# Edits to a minibinder against a DUF4364 family protein

The target was a DUF4364 family protein from Eubacteriales, possibly a single domain of it. Its site was a mostly helical surface mixing hydrophobic, polar and charged residues.

Target sequence: MLDSTYSLYKLIILYMLKKVSFPLTSTQISDLIISQKYTSYFHLQEVLHEMETSNLLTTYSKNHMTYYKITDAGLQTIEYFKNEISPEIRKEISGYLDLHSYQMRSEASTFAEYYKDGDSDYIVSCVAREGNQTLIELKLTVPTKSAAETLAENWKRKSQETYEAIMKILM

Starting 68-residue minibinder: MNLTITVRRPGETITIIKRRFRSEEELRAYVERLRRRLASPDYEVFIDVMRLSDNYYIIVQIRRRRRQ

Predicted starting complex, target first:
């Protein structure tokens, strides 16, 4: 694809991957791209495929998700071309990443969700993984949606501490 | 303006070529010729092409194959 817009998208993705310094899922990349209104989902997938074919990034699969990791060629490319991204766009990317990079890193290894169980209670499902291994999975019943939301949010920050406490109690 | 920048690392070379082409067809012919010249049983060749403003950029990575 020799469209200059596609070329800009490649540079944006490389800039993003360089700044976070860890692999990202297609969803995490697309959330940034859509929030800043840079392109559509279908064009993004074409760009990612071209970049993988050209070895600007590599992929692996984990938990039915595709992760994208920047290569040395990708790093040299964005190092050389970063000034082709306008200062305004670079600020938008950095601002998004400043607000979301912690959650993006933790989503790769921990998650929580909740759903209604019958007419009155909520079930919160909390998972922590290390690599391909599930370290702990909890299902907790709570009486309100507000409690479920709080618990799920706290799990994302406290999962390691919770795992260690449970191990301490039960070992 | 035509420029070539090469970064050499152990087992890997990354070259960025900036130049003008009269058409996409001329660019594709150049890339095809480049790919044939660089073909090797010992090295992999990856090529990406970008168009930024009025210039074409060819990013060439040459990397040693893992079979050792």
């Amino acid at each position: 694809m020799l469209d200059s817009t596609y070329s800009l998208y490649k540079l944006i993705i490389l800039y993003m991957l360089k700044k976070v310094s860890f692999p990202l899922t297609s969803t995490q990349i697309s959330d940034l791209i859509i929030s800043q209104k840079y392109t559509s989902y279908f064009h993004l997938q074409e760009v990612l495929h071209e970049m993988e074919t050209s070895n600007l990034l590599t992929t692996y699969s984990k938990n039915h998700m595709t992760y994208y990791k920047i290569t040395d060629a990708g790093l040299q490319t964005i190092e050389y071309f970063k000034n082709e991204i306008s200062p305004e766009i670079r600020k938008e990317i950095s601002g998004y990443l400043d607000l979301h990079s912690y959650q993006m890193r933790s989503e790769a290894s921990t998650f929580a969700e909740y759903y209604k169980d019958g007419d009155s209670d909520y079930i919160v499902s909390c998972v922590a993984r290390e690599g391909n291994q599930t370290l702990i999975e909890l299902k907790l019943t709570v009486p309100t949606k507000s409690a479920a939301e709080t618990l799920a949010e706290n799990w994302k920050r406290k999962s390691q501490e919770t795992y260690e406490a449970i191990m301490k109690i039960l070992m | 303006m035509n420029l070539t920048i090469t970064v050499r690392r152990p087992g890997e070379t990354i070259t960025i070529i900036k130049r003008r082409f009269r058409s996409e067809e001329e660019l594709r012919a150049y890339v095809e010729r480049l790919r044939r010249r660089l073909a090797s049983p010992d090295y992999e060749v990856f090529i990406d092409v970008m168009r930024l403003s009025d210039n074409y950029y060819i990013i060439v990575q040459i990397r040693r194959r893992r079979r050792q």

The binder laid four strands across the site. Strands 1 and 2 faced target Asp72, Gln76 and Tyr80, strand 3 ran from target Ser54 to Leu11 and Phe81, and strand 4 reached target Asn55 and Tyr80. All structures and outcomes here were computed, not measured. Each design was made from the best design so far, and edits were carried forward only where stated.

## Design 1: R9N and R51T

R9N with R51T was predicted to be harmless, though no improvement. Binder Arg9 had only grazed target Asp72 and Gln76, so Asn9 gave up little. Thr51 kept the backbone hydrogen bond from Arg51 to target Ser7, and replaced packing against target Leu2 with a hydrogen bond to its backbone.

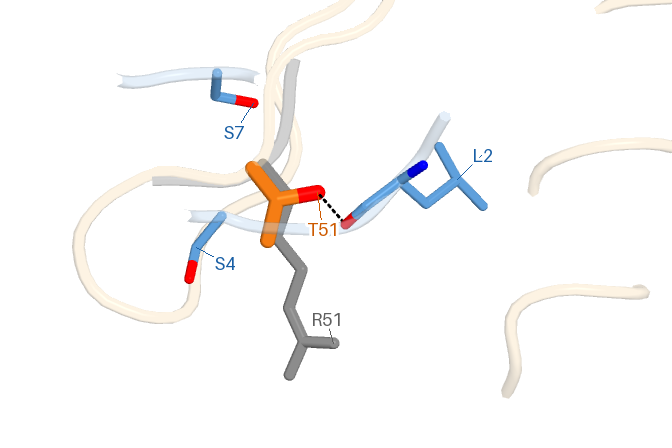
R51T, with the old side chain in gray, the new one in orange and target Leu2, Ser4 and Ser7 in blue. These views use one predicted model apiece and draw its polar contacts as dashes; the text follows the consensus of the predictions, so the two can differ.

## Design 2: F46T and L52F

Predicted affinity decreased sharply with F46T and L52F. On strand 3, Phe46 had rested on target Ser54 and Asn55, and Leu52 on target Ser7, Leu11, Phe81 and Glu84. The variant could not be placed reliably, so its contacts could not explain the loss.

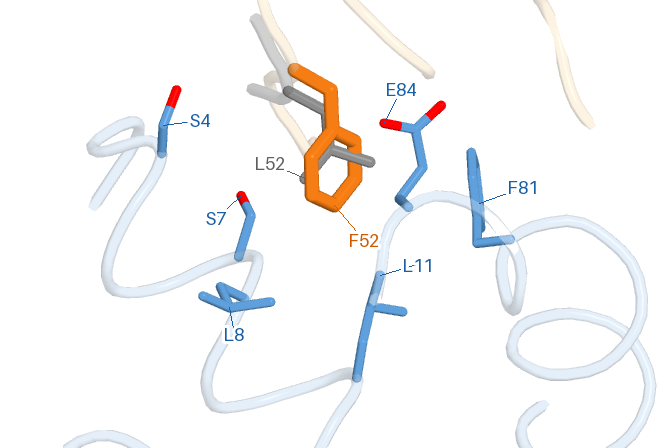
L52F with target Ser7, Leu11, Phe81 and Glu84.

## Design 3: E12Y and L52F

E12Y and L52F were predicted to improve binding, and both were carried forward. Binder Glu12 had sat near the like-charged target Asp72, whereas Tyr12 packed against it, presumably relieving repulsion. Phe52 kept the leucine's partners. Its acceptance here pointed to F46T as the likelier problem in design 2.

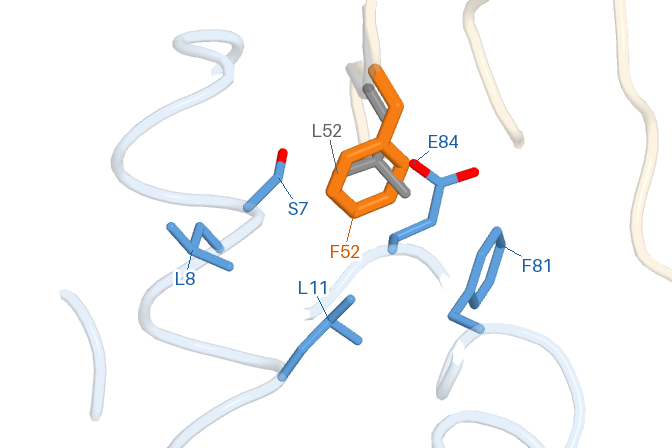
L52F among target Ser7, Leu8, Leu11, Phe81 and Glu84.

## Design 4: L3F and F52Y

Together, L3F and F52Y were predicted to be very harmful. Binder Leu3 had only brushed target Tyr80, while Phe52 had lain against target Leu11 and Phe81. A hydroxyl may suit that hydrophobic patch poorly, but no dependable pose emerged to check this.

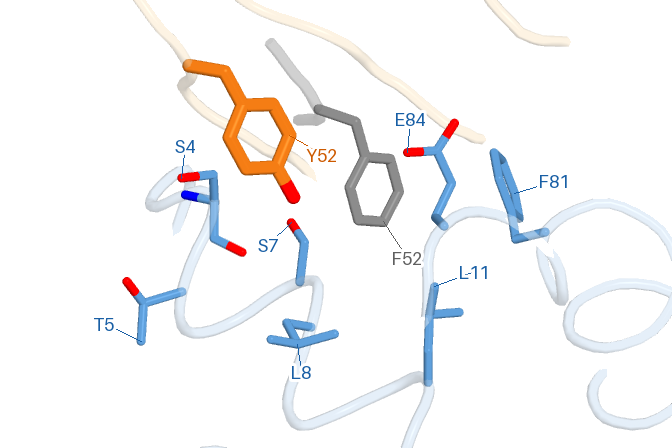
F52Y, laid onto the earlier design's pose, with target Ser7, Leu11 and Phe81.

## Design 5: L3E and Y12Q

With L3E and Y12Q, predicted affinity increased, and this became the best design so far. Binder Gln12 hydrogen-bonded to target Asp72 where tyrosine had only packed, a plausible gain because an amide can donate to a carboxylate. Glu3, like Leu3, stayed at the fringe near target Tyr80.

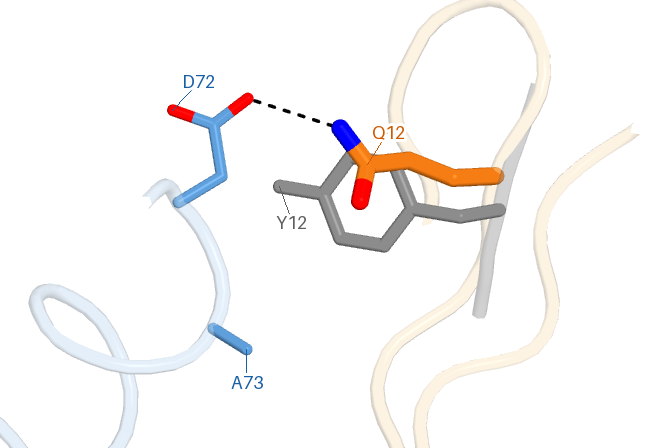
Y12Q beside target Asp72 and Ala73.

## Design 6: D48Y and F52N

D48Y and F52N were predicted to impair binding severely. Binder Asp48 had formed a salt bridge with target Lys10 and a hydrogen bond with target Ser54. Losing that charge, or the hydrophobic ring at position 52, could have been responsible, although the new pose was too uncertain to interpret.

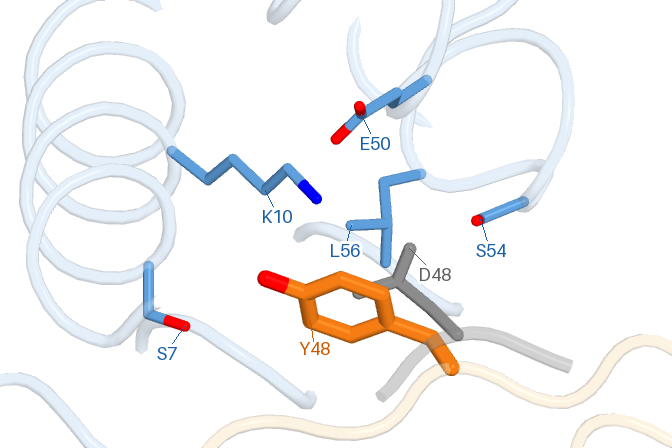
D48Y with target Lys10, Ser54 and Leu56.

## Design 7: R9M and I16E

A large decrease in predicted affinity followed R9M and I16E. Binder Ile16 had packed against target Tyr80, but neither Glu16 nor Met9 held a lasting contact, and Gln12 lost its hydrogen bond to target Asp72. A carboxylate was probably a poor cover for the aromatic ring.

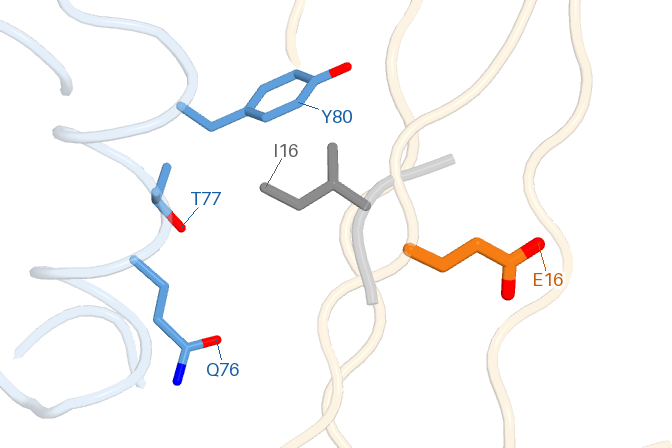
I16E near target Gln76, Thr77 and Tyr80.

## Design 8: R51Q and I59L

The pair R51Q and I59L was predicted to be harmful. Binder Gln51 kept the backbone hydrogen bond to target Ser7 but lost the one to Ser4, along with packing against Leu2. On strand 4, Leu59 met target Thr77 and Phe81 more closely than Ile59 had, so closer contact did not guarantee a gain.

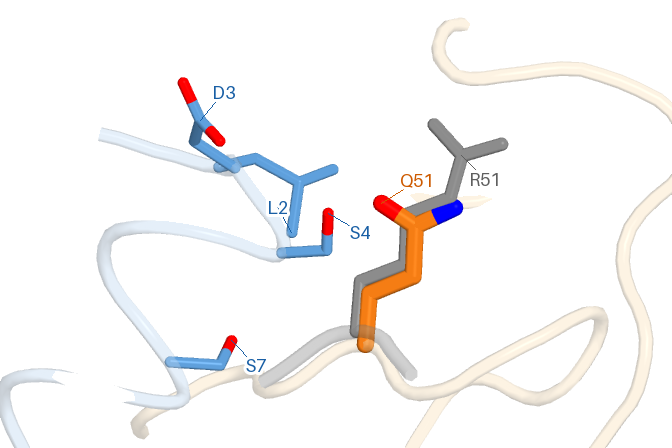
R51Q with target Leu2, Asp3, Ser4 and Ser7.

## Design 9: R9N and M50Y

R9N with M50Y was predicted to impair binding greatly. Binder Tyr50 touched the same target residues as Met50 (Ser7, Lys10, Leu11, Thr77 and Phe81), but nearby Asp48 lost its hydrogen bond to target Ser54. Since R9N had been tolerated in design 1, the rigid ring probably fitted this central spot less well than flexible methionine.

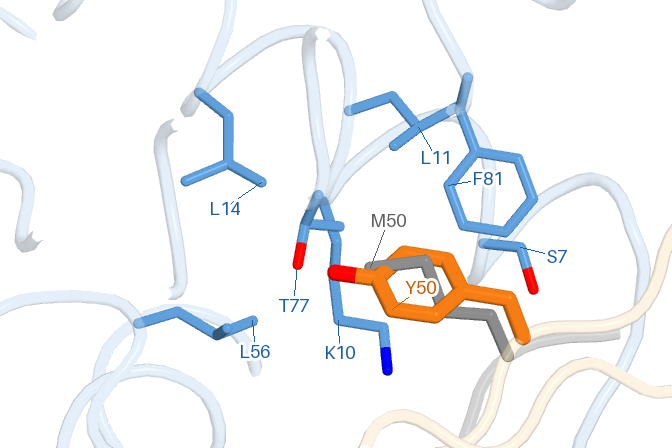
M50Y among target Ser7, Lys10, Leu11, Thr77 and Phe81.

## Design 10: R9L and Q61N

R9L and Q61N were predicted to be helpful, and both were kept. Binder Leu9 packed against target Asp72, which Arg9 had hardly reached, while Ile14 gave up that contact. The shorter Asn61 preserved glutamine's hydrogen bond to target Asn55 and its packing against Ala73. Either edit could have supplied the gain.

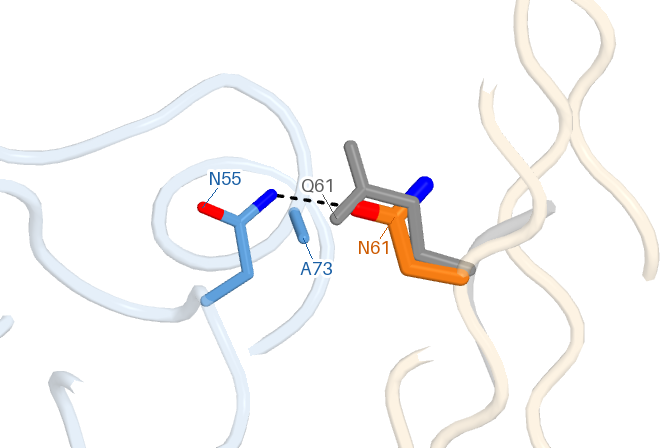
Q61N beside target Asn55 and Ala73.

## Design 11: F46L and I47R

Predicted affinity decreased with F46L and I47R. Binder Leu46 still met target Ser54 and Asn55, and position 47 remained marginal, but Asp48 lost its hydrogen bond to target Ser54. Leucine may have covered this surface less well than a flat ring.

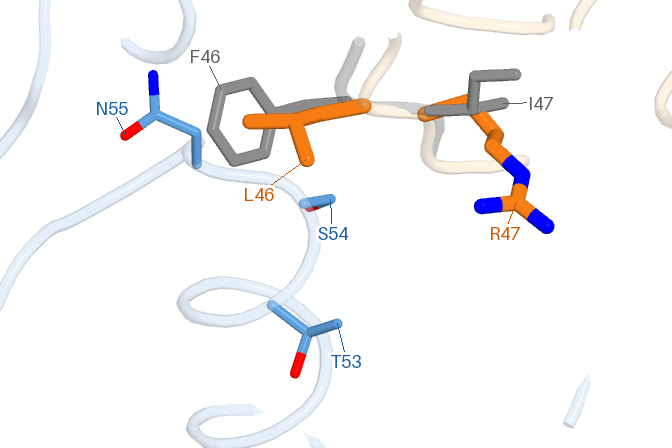
F46L and I47R with target Thr53, Ser54 and Asn55.

## Design 12: K18R and R51L

K18R and R51L left predicted affinity essentially unchanged. Binder position 18 only skimmed target Tyr80 with either side chain. Leu51 lost the backbone hydrogen bond to target Ser4 but kept the one to Ser7 and packed against Leu2 and Asp3, perhaps an even trade.

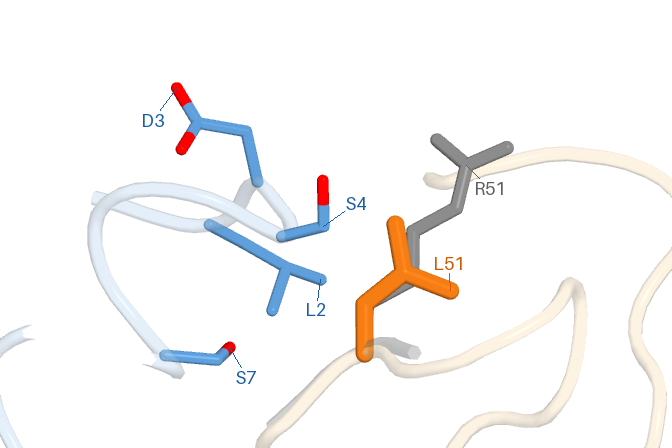
R51L, with the old binder laid onto the new pose, near target Leu2, Asp3, Ser4 and Ser7.

## Design 13: K18R and I62R

Combining K18R with I62R was predicted to be neutral. Binder Arg18 again stayed at the edge of target Tyr80, and position 62 made no persistent contact before or after, consistent with both lying outside the main interface.

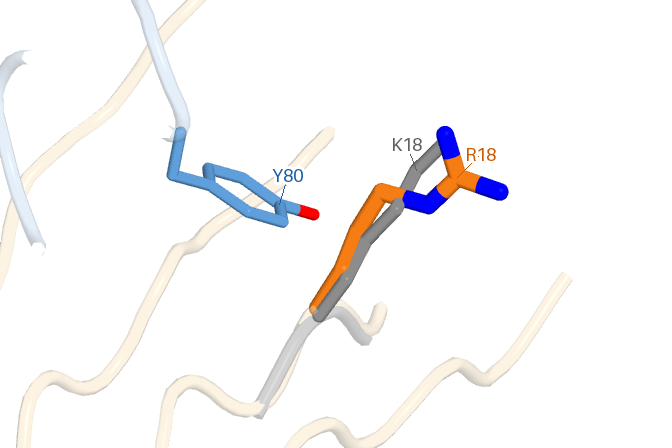
K18R near target Tyr80.

## Design 14: I5V and R51L

I5V and R51L were predicted to be harmless, without benefit. Binder Val5, one carbon smaller than isoleucine, still reached target Tyr80, and Leu51 repeated the exchange of contacts seen in design 12.

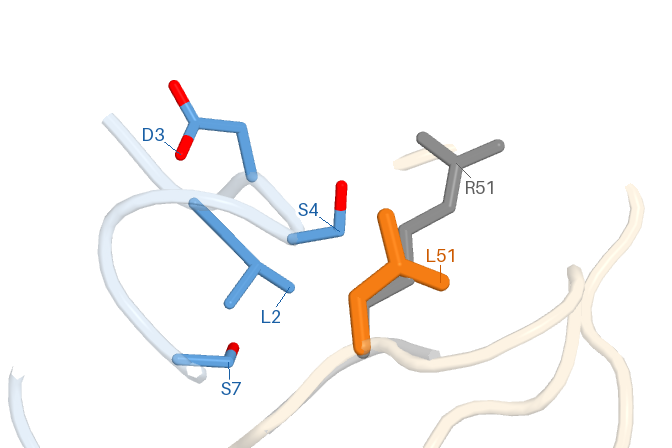
R51L with target Leu2, Asp3, Ser4 and Ser7.

## Design 15: F46Y and V49D

F46Y plus V49D was predicted to impair binding. Binder Tyr46 stayed on target Ser54 and Asn55, and Asp49 on target Leu2, while Arg51 lost its backbone hydrogen bond to target Ser4. Setting a charge against leucine may have been costly, though the added hydroxyl could also have contributed.

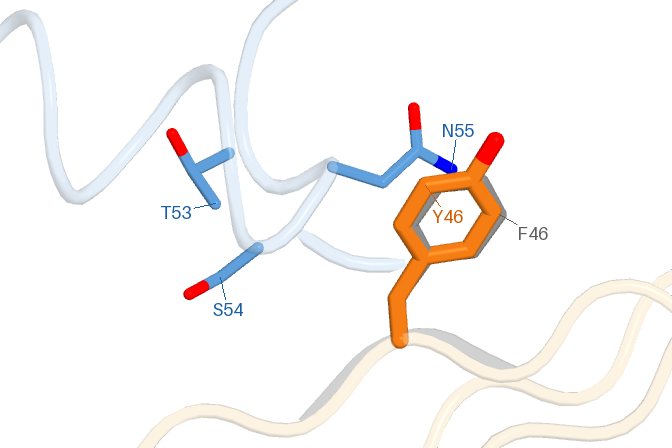
F46Y beside target Thr53, Ser54 and Asn55.

## Design 16: Q12M and F52V

After Q12M and F52V, predicted affinity decreased. Binder Met12 could not replace glutamine's hydrogen bond to target Asp72. Val52 retained target Phe81 and Glu84 but fell short of Ser7, Leu8 and Leu11, which the ring had covered. Both losses plausibly mattered.

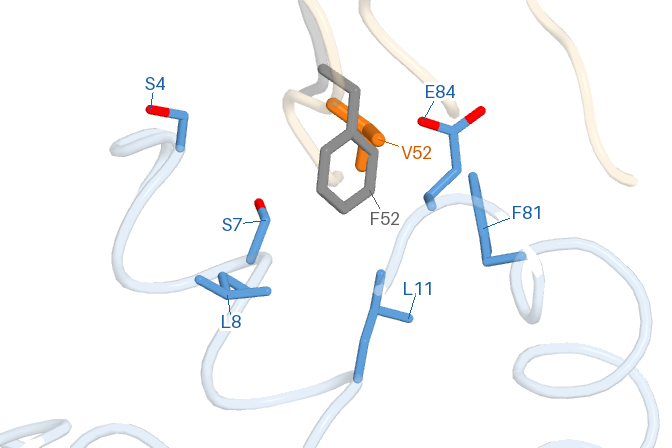
F52V with target Ser7, Leu8, Leu11, Phe81 and Glu84.

## Design 17: Q12D and V49F

Q12D and V49F were predicted to be harmful. Binder Asp12 replaced the hydrogen bond to target Asp72 with a like charge, probably restoring the repulsion suspected for Glu12. Phe49 contacted target Leu2 as valine had, leaving the effect of its bulk unclear.

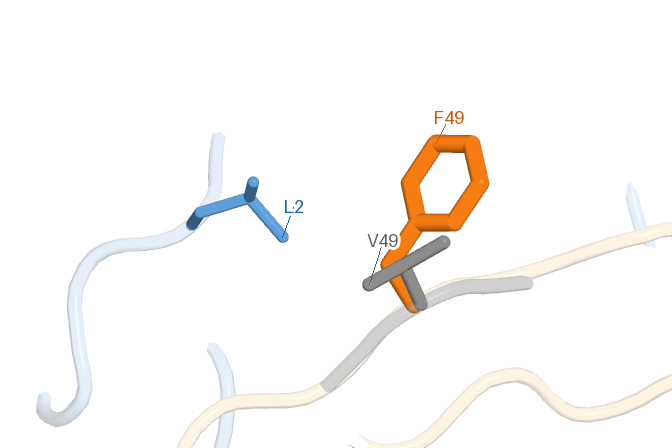
V49F beside target Leu2.

## Design 18: F52Y and I59R

Predicted affinity decreased steeply with F52Y and I59R. Binder Tyr52 and Arg59 gained hydrogen bonds to the target backbone at Ser7 and Ser54, respectively, but the binder shifted, and Gln12 and Asp48 lost theirs to target Asp72 and Ser54. Accommodating larger, more polar side chains apparently disturbed the existing fit.

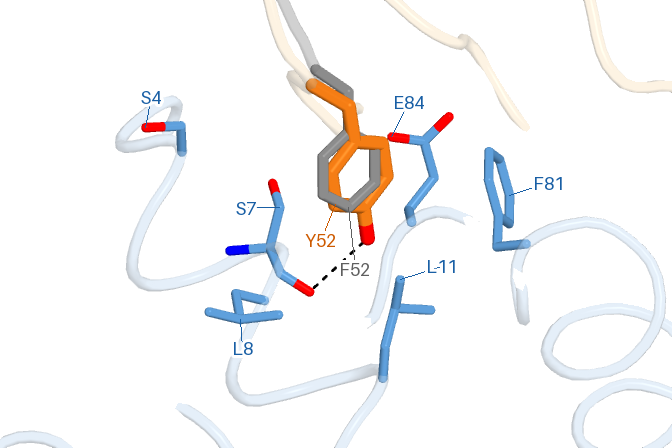
F52Y among target Ser7, Leu11, Phe81 and Glu84.

## Design 19: E24A and F52I

E24A with F52I was predicted to impair binding. Position 24, on the binder's helix, scarcely reached target Leu2 in either form. Ile52, like Val52, lost target Ser7, Leu8 and Leu11, suggesting that side chains branched near the backbone could not span this patch.

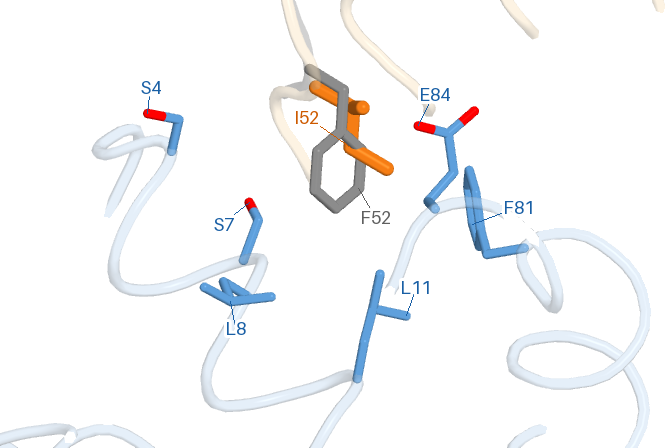
F52I with target Ser7, Leu8, Leu11, Phe81 and Glu84.

## The final design and what the predictions favored

Design 10 was the best overall, with far higher predicted affinity than the start. It carried L3E, R9L, E12Q, L52F and Q61N, and its interface was modelled with confidence.

Final sequence: MNETITVRLPGQTITIIKRRFRSEEELRAYVERLRRRLASPDYEVFIDVMRFSDNYYIIVNIRRRRRQ

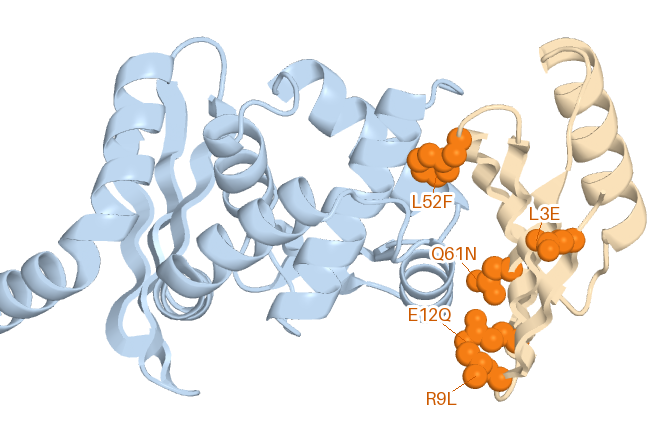
The final complex, with the target pale blue, the binder pale orange and side chains that differ from the start as orange spheres.

The predictions favored a hydrophobic center on strand 3, with flexible Met50 and aromatic Phe52 covering target Leu11 and Phe81. Alongside, they favored acidic Asp48 against target Lys10, the Phe46 ring over target Ser54 and Asn55, and small, nonpolar Val49 at target Leu2. Binder Ile16, Tyr57 and an aliphatic residue at position 5 covered target Tyr80. Neutral amides suited the polar rim, with Gln12 bonding to target Asp72, also touched by binder Leu9, and Asn61 to target Asn55. Binder position 51, which bonded through its backbone, accepted threonine or leucine, and positions 18 and 62 accepted arginine.

The predictions disfavored acids at binder positions 12, 16 and 49, tyrosine at 48 or 50, polar or beta-branched residues at 52, and the replacements tried for Phe46 and Ile59. Because every design paired two edits, these preferences for single positions remain inferences.